Engineer: The target is HAD hydrolase family IA variant 1, from Eubacteriales: MIKNYIWDFDGMLFDSYPHITSAFLKALADFGIEADYDEAKAQLEISYATAYAYYGAGEEIRERHRQYEHDYGLRPIAVPFEHTASTLAAIVASGGRNYLYTHRGHESTYHYLNEYDIERYFSGGVDSSMNFPSKPAPDAVEWICGTYGLDKGETMMIGDREIDVLSGKNAGVYGCLFTRKENVATAADFIIGDIAEVTEVKP

The starting nanobody, numbered sequentially, is: EVQLVESGGGLVQAGGSLRLSCAASGSISNVNAMGWYRQAPGKQRVVVASINREGSTYYSNSVKGRFTISRDNAKNTVYLQMNSLKPEDTAVYYCWLIQPFFEQYWGQGTQVTVSS

The two are predicted to dock like this:
Amino acid sequence: MIKNYIWDFDGMLFDSYPHITSAFLKALADFGIEADYDEAKAQLEISYATAYAYYGAGEEIRERHRQYEHDYGLRPIAVPFEHTASTLAAIVASGGRNYLYTHRGHESTYHYLNEYDIERYFSGGVDSSMNFPSKPAPDAVEWICGTYGLDKGETMMIGDREIDVLSGKNAGVYGCLFTRKENVATAADFIIGDIAEVTEVKP
Amino acid sequence: EVQLVESGGGLVQAGGSLRLSCAASGSISNVNAMGWYRQAPGKQRVVVASINREGSTYYSNSVKGRFTISRDNAKNTVYLQMNSLKPEDTAVYYCWLIQPFFEQYWGQGTQVTVSS
């Protein structure tokens, strides 16, 4: 029985890539670079580093991108997926615990958790301000498990990318991949297509 | 709002020991976790050890088996016992805590220097 749920943020709890992408296009445009939305979004979904290399985005563009991302009114706004709040609440109501593991910075993470009144469903977490080695390294998941006394056999890392799955599996917890793609090659122990399915997996 | 004050840093020879203390200005009984970060010259601040409300602990791989974190709620204090010190342990050590709702607080730091 899974009791401890460690969640990624972007593309998992929040449909945030449209906002991230629009901020990036605006930053590129300020420096005379025009980019296709779908192409830029695809690169960002791999990683920021990949997208920045793809467009030759130097530090000035990267800083501008960060500035526009922190314009929370920039359309499209980042919103939770439909079942994010209800799933987190159901886990707590059943005696489970939610934890956050995100590369996102502290301020913007906290902004969204408060804006959508879901912070109360979390027992702790890691954001980029805590300076752990990046996914897929196990360090942050190990810290969460140690700090909060989690049984690894009842703990699962959930995310939309393979590096999320591997960060959990490398720490000795279950890995769950959130994807609607078929025939995906993954090390994940479980695959879900909707956040609400997460409580139905059987280890 | 919580103030954190570190003490116990200093100069020590390799193989030696130091005990760091961090006194909090308020009760620590309800914080999610307390612990220690360190920042070596020219590097980012990284986690060393932490302890939660119930006494569960985490140690980074570089200090496991050598460092021990403990807490005394009656004194609102967290301790880091550092044994078998190495030159690579040289850093400014920062006390850190995180309260419910993800509010983080940092001390001003204490220098630990390990000579070879």

Analyst: All structures and binding effects here are computed, not measured.

Engineer: What happens with Tyr58 to Asp and Phe102 to Pro?

Analyst: Tyr58, in CDR2, lies against target Phe132, Glu142 and Trp143. Phe102, in CDR3, contacts target Tyr110, Glu119, Phe122 and Gly124, and its backbone hydrogen-bonds to His106. Predicted affinity is far lower, with no reliable binding arrangement. Losing both rings probably strips away much of the packing.

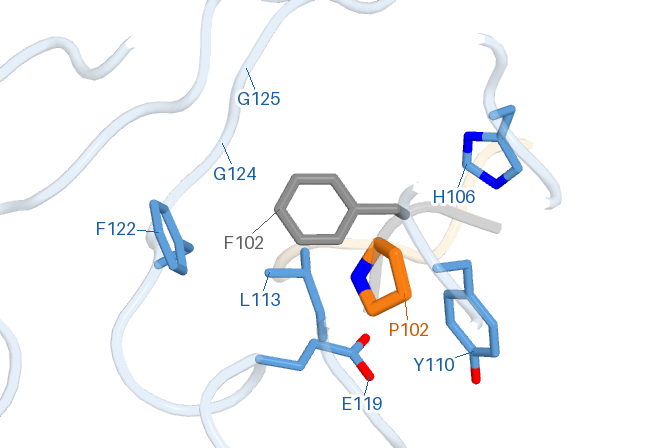
Phe102 to Pro near target His106, Tyr110 and Phe122, with the old side chain gray, the new one orange and target residues blue. In every panel, a dashed line is a polar contact in that particular model; the text counts only contacts that most of the models share.

Engineer: Back on the starting design, what about Ser50 to Gly with Phe101 to Asp?

Analyst: Ser50, in CDR2, hydrogen-bonds to target Trp143 and Thr147, while Phe101, in CDR3, rests on Tyr110 and Glu119. The mutant ranks far lower and cannot be placed reliably. Glycine lacks the hydroxyl, and aspartate may be repelled by Glu119.

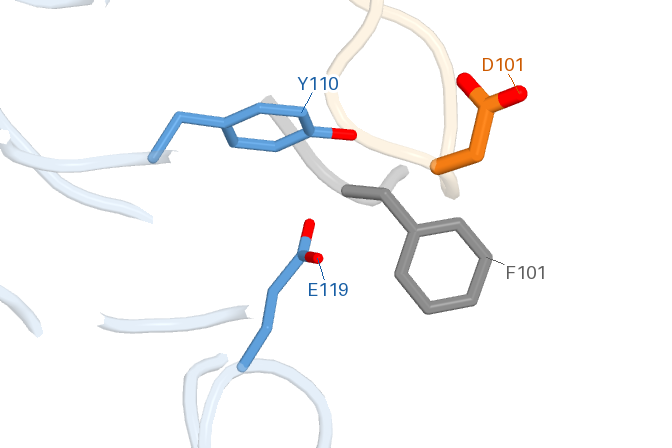
Phe101 to Asp, laid onto the earlier pose, near target Tyr110 and Glu119.

Engineer: And Asn52 to Ser with Pro100 to Arg?

Analyst: Asn52, in CDR2, contacts target Thr147 and hydrogen-bonds to its backbone. Pro100, in CDR3, has no lasting contact. This mutant is predicted to bind far better and becomes the running best. Ser52 only grazes Thr147, and Arg100 finds no steady partner. Binder Phe101 trades target Glu119 for Ser123, and Phe102 gains Leu113. Removing proline may let the loop settle differently, but the contacts don't explain so large a gain.

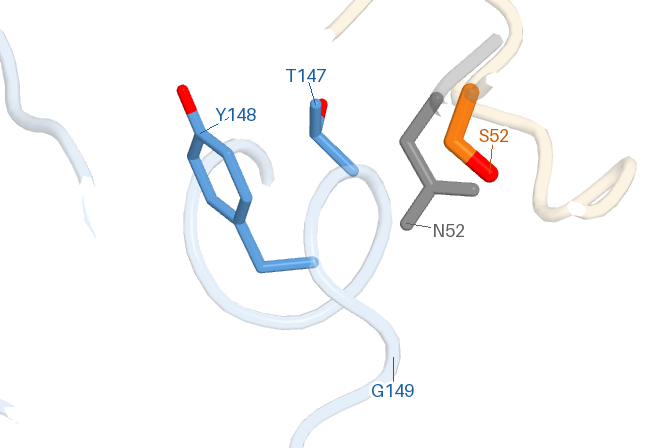
Asn52 to Ser near target Thr147, Tyr148 and Gly149.

Engineer: Building on that, how do Tyr58 to Lys and Gln104 to Leu fare?

Analyst: Tyr58 sits against target Glu142 and Trp143, and Gln104, in CDR3, hydrogen-bonds to His106. The pair is computed to be strongly unfavorable, and the model finds no convincing complex. Lysine might complement Glu142 but offers no flat face, and leucine's side chain cannot hydrogen-bond.

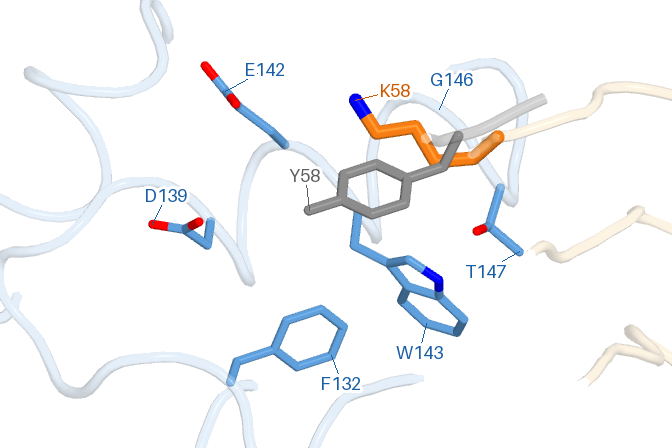
Tyr58 to Lys near target Glu142 and Trp143.

Engineer: Suppose we combine Ala33 to Arg, Ser56 to Leu and Tyr58 to Glu.

Analyst: Ala33, in CDR1, brushes target Thr147. Ser56, in CDR2, skims Gly146, Thr147 and Gly149, and Tyr58 covers Glu142 and Trp143. The mutant is far less likely to bind, by the model, and its position is uncertain. Glutamate may repel target Glu142, and the two enlarged side chains may crowd the helix.

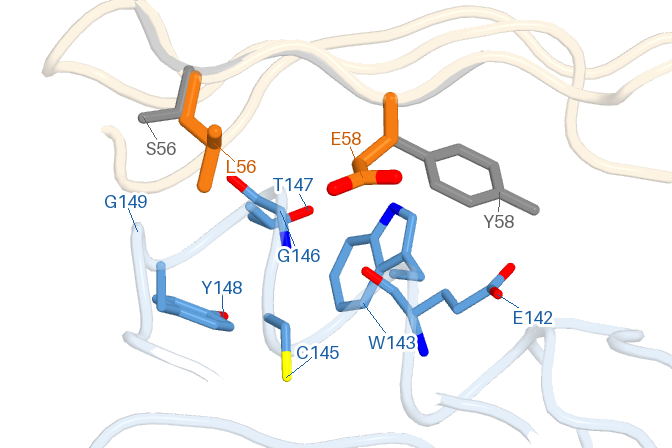
Tyr58 to Glu and Ser56 to Leu, laid onto the earlier pose, near target Glu142, Trp143 and Thr147.

Engineer: What about Ser50 to Ile with Phe101 to Leu?

Analyst: Ser50 bonds to target Trp143 and Thr147, and Phe101 leans on the loop residue Ser123. Predicted affinity is much lower, with no dependable pose. Isoleucine puts nonpolar bulk where a hydroxyl fits, which may suffice, so Leu101 cannot be judged separately.

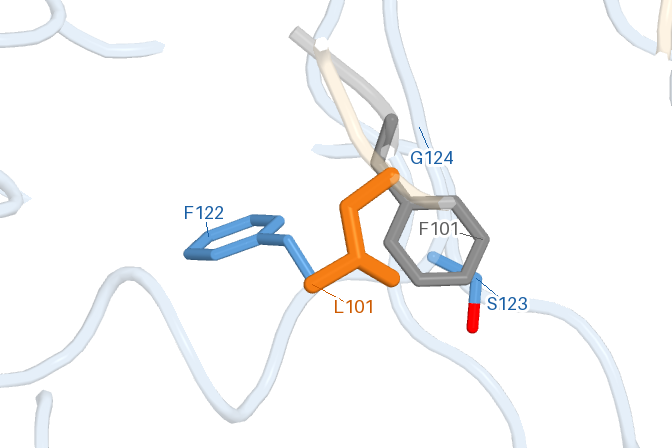
Phe101 to Leu near target Phe122, Ser123 and Gly124.

Engineer: How about Ser52 to Thr, Tyr58 to Thr and Phe102 to Trp?

Analyst: Ser52 grazes target Thr147, Tyr58 meets Glu142 and Trp143, and Phe102 nestles among Tyr110, Leu113, Glu119, Phe122 and Gly124. This one ranks far lower, without a trustworthy complex. Threonine probably covers less than tyrosine, and tryptophan may overfill Phe102's site.

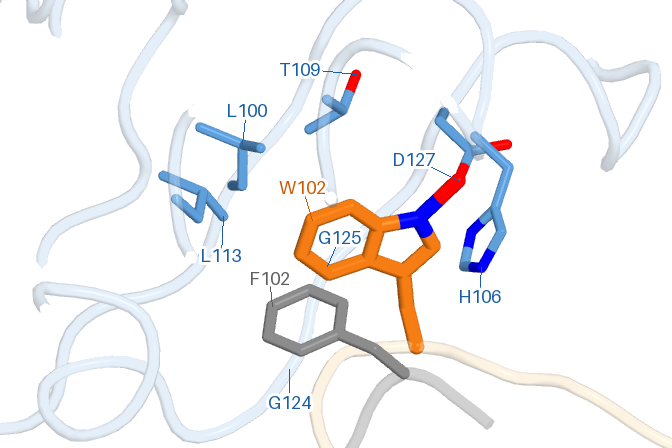
Phe102 to Trp near target His106, Leu113 and Gly124.

Engineer: And Asn32 to Thr, Gln99 to Lys and Phe101 to Ile?

Analyst: Asn32, in CDR1, just reaches target Tyr148. Gln99, in CDR3, has no regular partner, and Phe101 contacts Ser123. Predicted affinity is higher, making this the running best. Thr32 and Lys99 only brush Tyr148 and Tyr110, respectively. Ile101 fits against target Leu100, Tyr110, Glu119, Phe122 and Gly124, with backbone hydrogen bonds to Tyr110 and Gly125. Binder Phe102 gives up Leu113, Glu119 and Phe122, while Ile98 gains Trp143 and Ser52 bonds to Thr147's backbone. The compact isoleucine may seat the loop better, though its effect is not isolated.

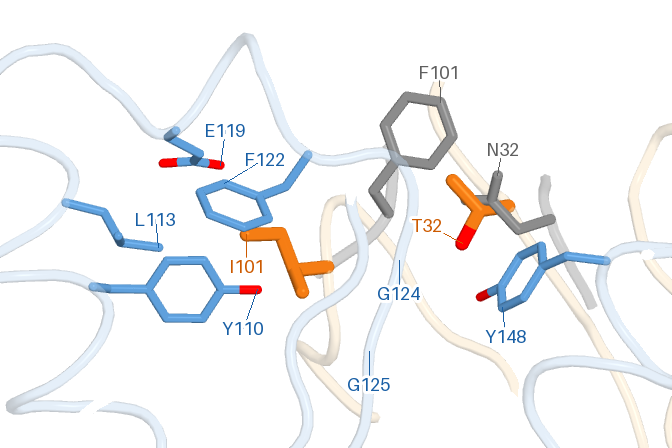
Phe101 to Ile and Asn32 to Thr near target Tyr110, Phe122, Gly125 and Tyr148.

Engineer: From there, what do Ile101 to Phe and Glu103 to Gly do?

Analyst: Ile101 holds the contacts just described. Glu103, also in CDR3, lies on target Tyr110 and bonds to it through the backbone. The mutant is predicted to bind worse. Phe101 contacts Leu113, Glu119, Phe122, Gly124 and Gly125 without the backbone bonds, and Gly103 loses touch. The binder shifts, gaining a bond from Ser56 to target Gly146 but losing those from Ser50 and Ser52 to Thr147. The larger ring may force that movement.

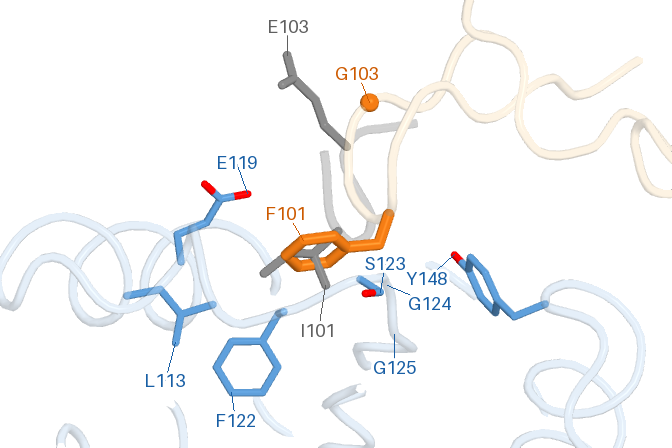
Ile101 to Phe and Glu103 to Gly near target Leu113, Glu119 and Phe122.

Engineer: What if the changes are Ser50 to Trp and Ile101 to Tyr?

Analyst: Ser50 sits against target Trp143, bonding to it and Thr147, and Ile101 occupies the patch around Leu100 and Phe122. Together they are computed to be highly unfavorable, and no credible arrangement emerges. Either large ring could crowd its site.

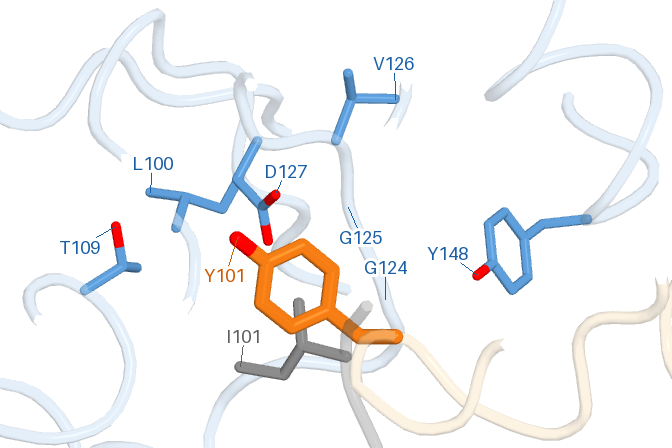
Ile101 to Tyr near target Leu100, Gly124 and Gly125.

Engineer: And Arg53 to Ile with Ile101 to Phe?

Analyst: Arg53, in CDR2, has no persistent contact, while Ile101 has its packing and backbone bonds. The mutant ranks lower. Ile53 finds no partner either, and Phe101 only skims target Tyr110, Glu119 and Phe122. The binder again shifts and loses the same bonds to Thr147. Both mutants restoring Phe101 behave alike, which suggests isoleucine suits this loop better.

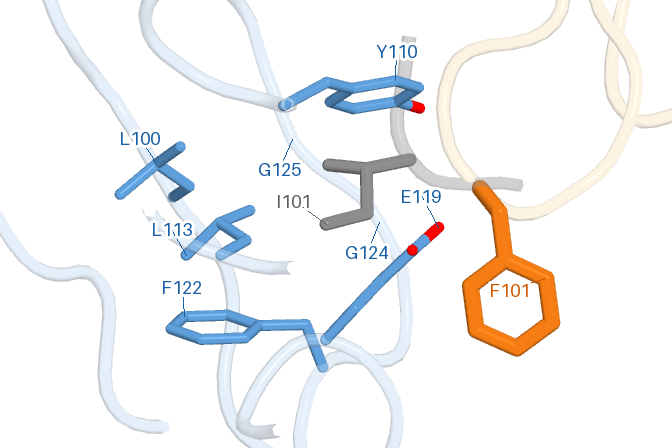
Ile101 to Phe near target Tyr110, Glu119 and Phe122.

Engineer: How do Tyr58 to Asn and Ile101 to Asn compare?

Analyst: Tyr58 now spans target Glu142, Trp143, Gly146 and Thr147, and Ile101 fills the patch by Phe122. Predicted affinity is far lower. Asn58 keeps only Trp143 and Gly146, and Asn101 only Tyr110. Binder Arg100 also loses a salt bridge it makes with target Glu119 in the running best. Small polar amides seem poor substitutes on these surfaces.

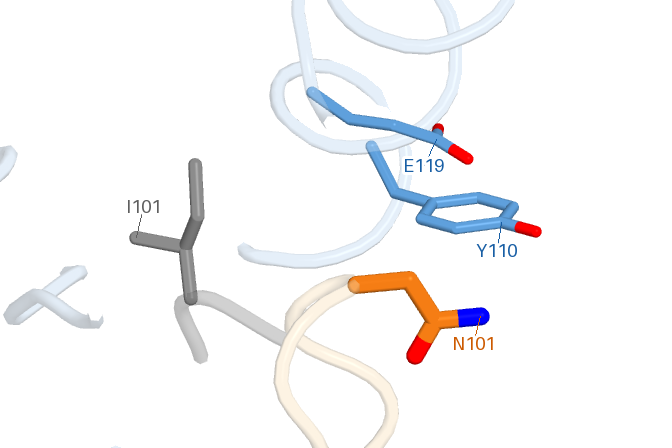
Ile101 to Asn near target Tyr110 and Glu119, with the old binder laid onto the new pose.

Engineer: What about Ser50 to Pro with Phe102 to Leu?

Analyst: Ser50 supplies its bonds to target Trp143 and Thr147. Phe102 contacts Leu100, His106, Thr109, Tyr110 and Gly125 through Asp127. By the model, this mutant is much less likely to bind. Pro50 touches Trp143 without hydrogen bonding. Leu102 packs only against Thr109 and Gly125, and its backbone bond moves from Tyr110 to His106. Both ends of the interface probably loosen.

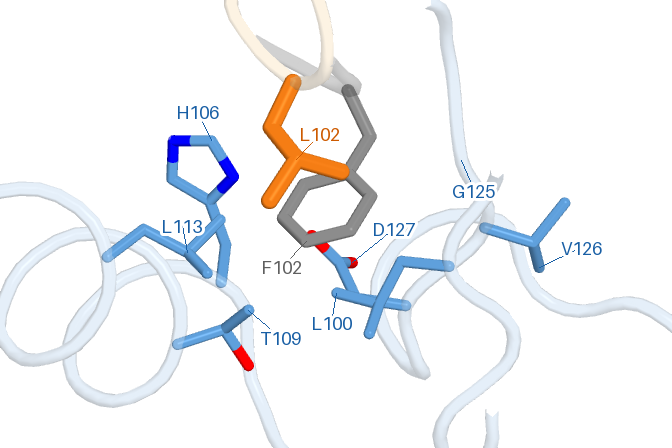
Phe102 to Leu near target His106, Thr109 and Gly125.

Engineer: And Ile98 to Arg with Glu103 to Thr?

Analyst: Ile98, in CDR3, rests on target Trp143, and Glu103 on Tyr110. The mutant is predicted to bind better and takes over as the running best. Arg98 lies along target Met130 and hydrogen-bonds to Tyr148 and the Gly125 backbone, while Thr103 has no stable contact. Binder Ile101 gains Arg120 and Ser123, and Phe102 regains Leu113, though Trp96 loses Met130. Arginine's reach and polar tip plausibly drive the gain, but removing the glutamate may contribute.

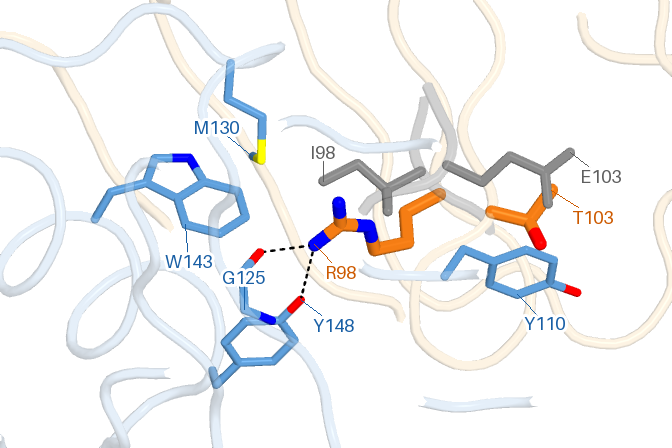
Ile98 to Arg and Glu103 to Thr near target Gly125, Met130 and Tyr148.

Engineer: On that design, what do Ser56 to Gly and Tyr58 to Thr give?

Analyst: Ser56 lightly touches target Gly146 through Gly149, and Tyr58 covers Glu142, Trp143 and Gly146. The result ranks far lower. Gly56 grazes Gly146 and Thr147. Thr58 keeps Gly146 and Trp143, even hydrogen-bonding to the latter, but loses Glu142, and binder Arg98 loses its bond to Tyr148. The new bond apparently cannot replace the ring's coverage.

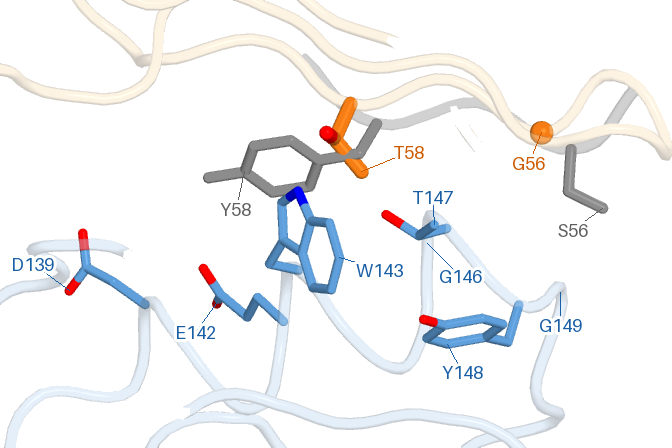
Tyr58 to Thr and Ser56 to Gly near target Glu142, Trp143 and Gly146.

Engineer: Which design comes out best overall?

Analyst: The one carrying Asn32 to Thr, Asn52 to Ser, Ile98 to Arg, Gln99 to Lys, Pro100 to Arg, Phe101 to Ile and Glu103 to Thr. It is predicted to bind far better than the start, with a confidently modelled interface.

Its sequence is: EVQLVESGGGLVQAGGSLRLSCAASGSISNVTAMGWYRQAPGKQRVVVASISREGSTYYSNSVKGRFTISRDNAKNTVYLQMNSLKPEDTAVYYCWLRKRIFTQYWGQGTQVTVSS

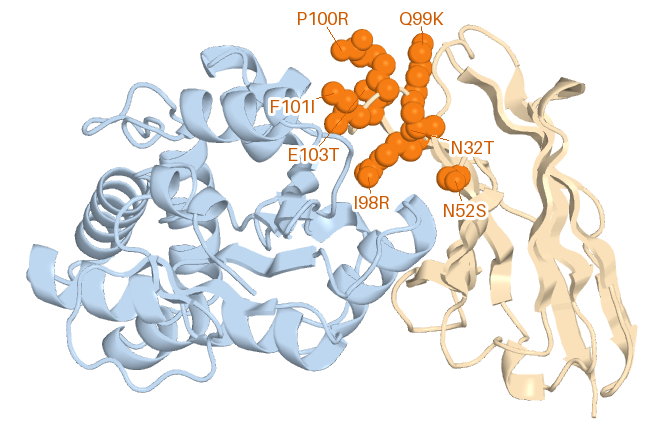
The final complex, with the target pale blue, the binder pale orange and side chains that differ from the start as orange spheres.

Engineer: So what does this target want from a binder?

Analyst: Against the target helix bearing Trp143 and Thr147, the predictions favor a small hydroxyl at binder position 50 and tyrosine's broad ring at 58. Around target Leu100, Leu113 and Phe122, they favor branched, nonpolar Ile101 beside aromatic Phe102. Between those patches, they favor a long hydrogen-bond donor, Arg98, reaching Gly125 and Tyr148.

Unchanged binder residues complete the interface. Framework Tyr37, Arg45 and Val47 meet target Met130, Asn131 and Phe132, respectively, Trp96 rests on Trp143, and Gln104 bonds to Ser129.

The predictions argue against rings or polar side chains at 101, and against replacing Ser50, Tyr58 or Phe102. Every mutant altering one of those three ranks far lower, though each carries other changes too.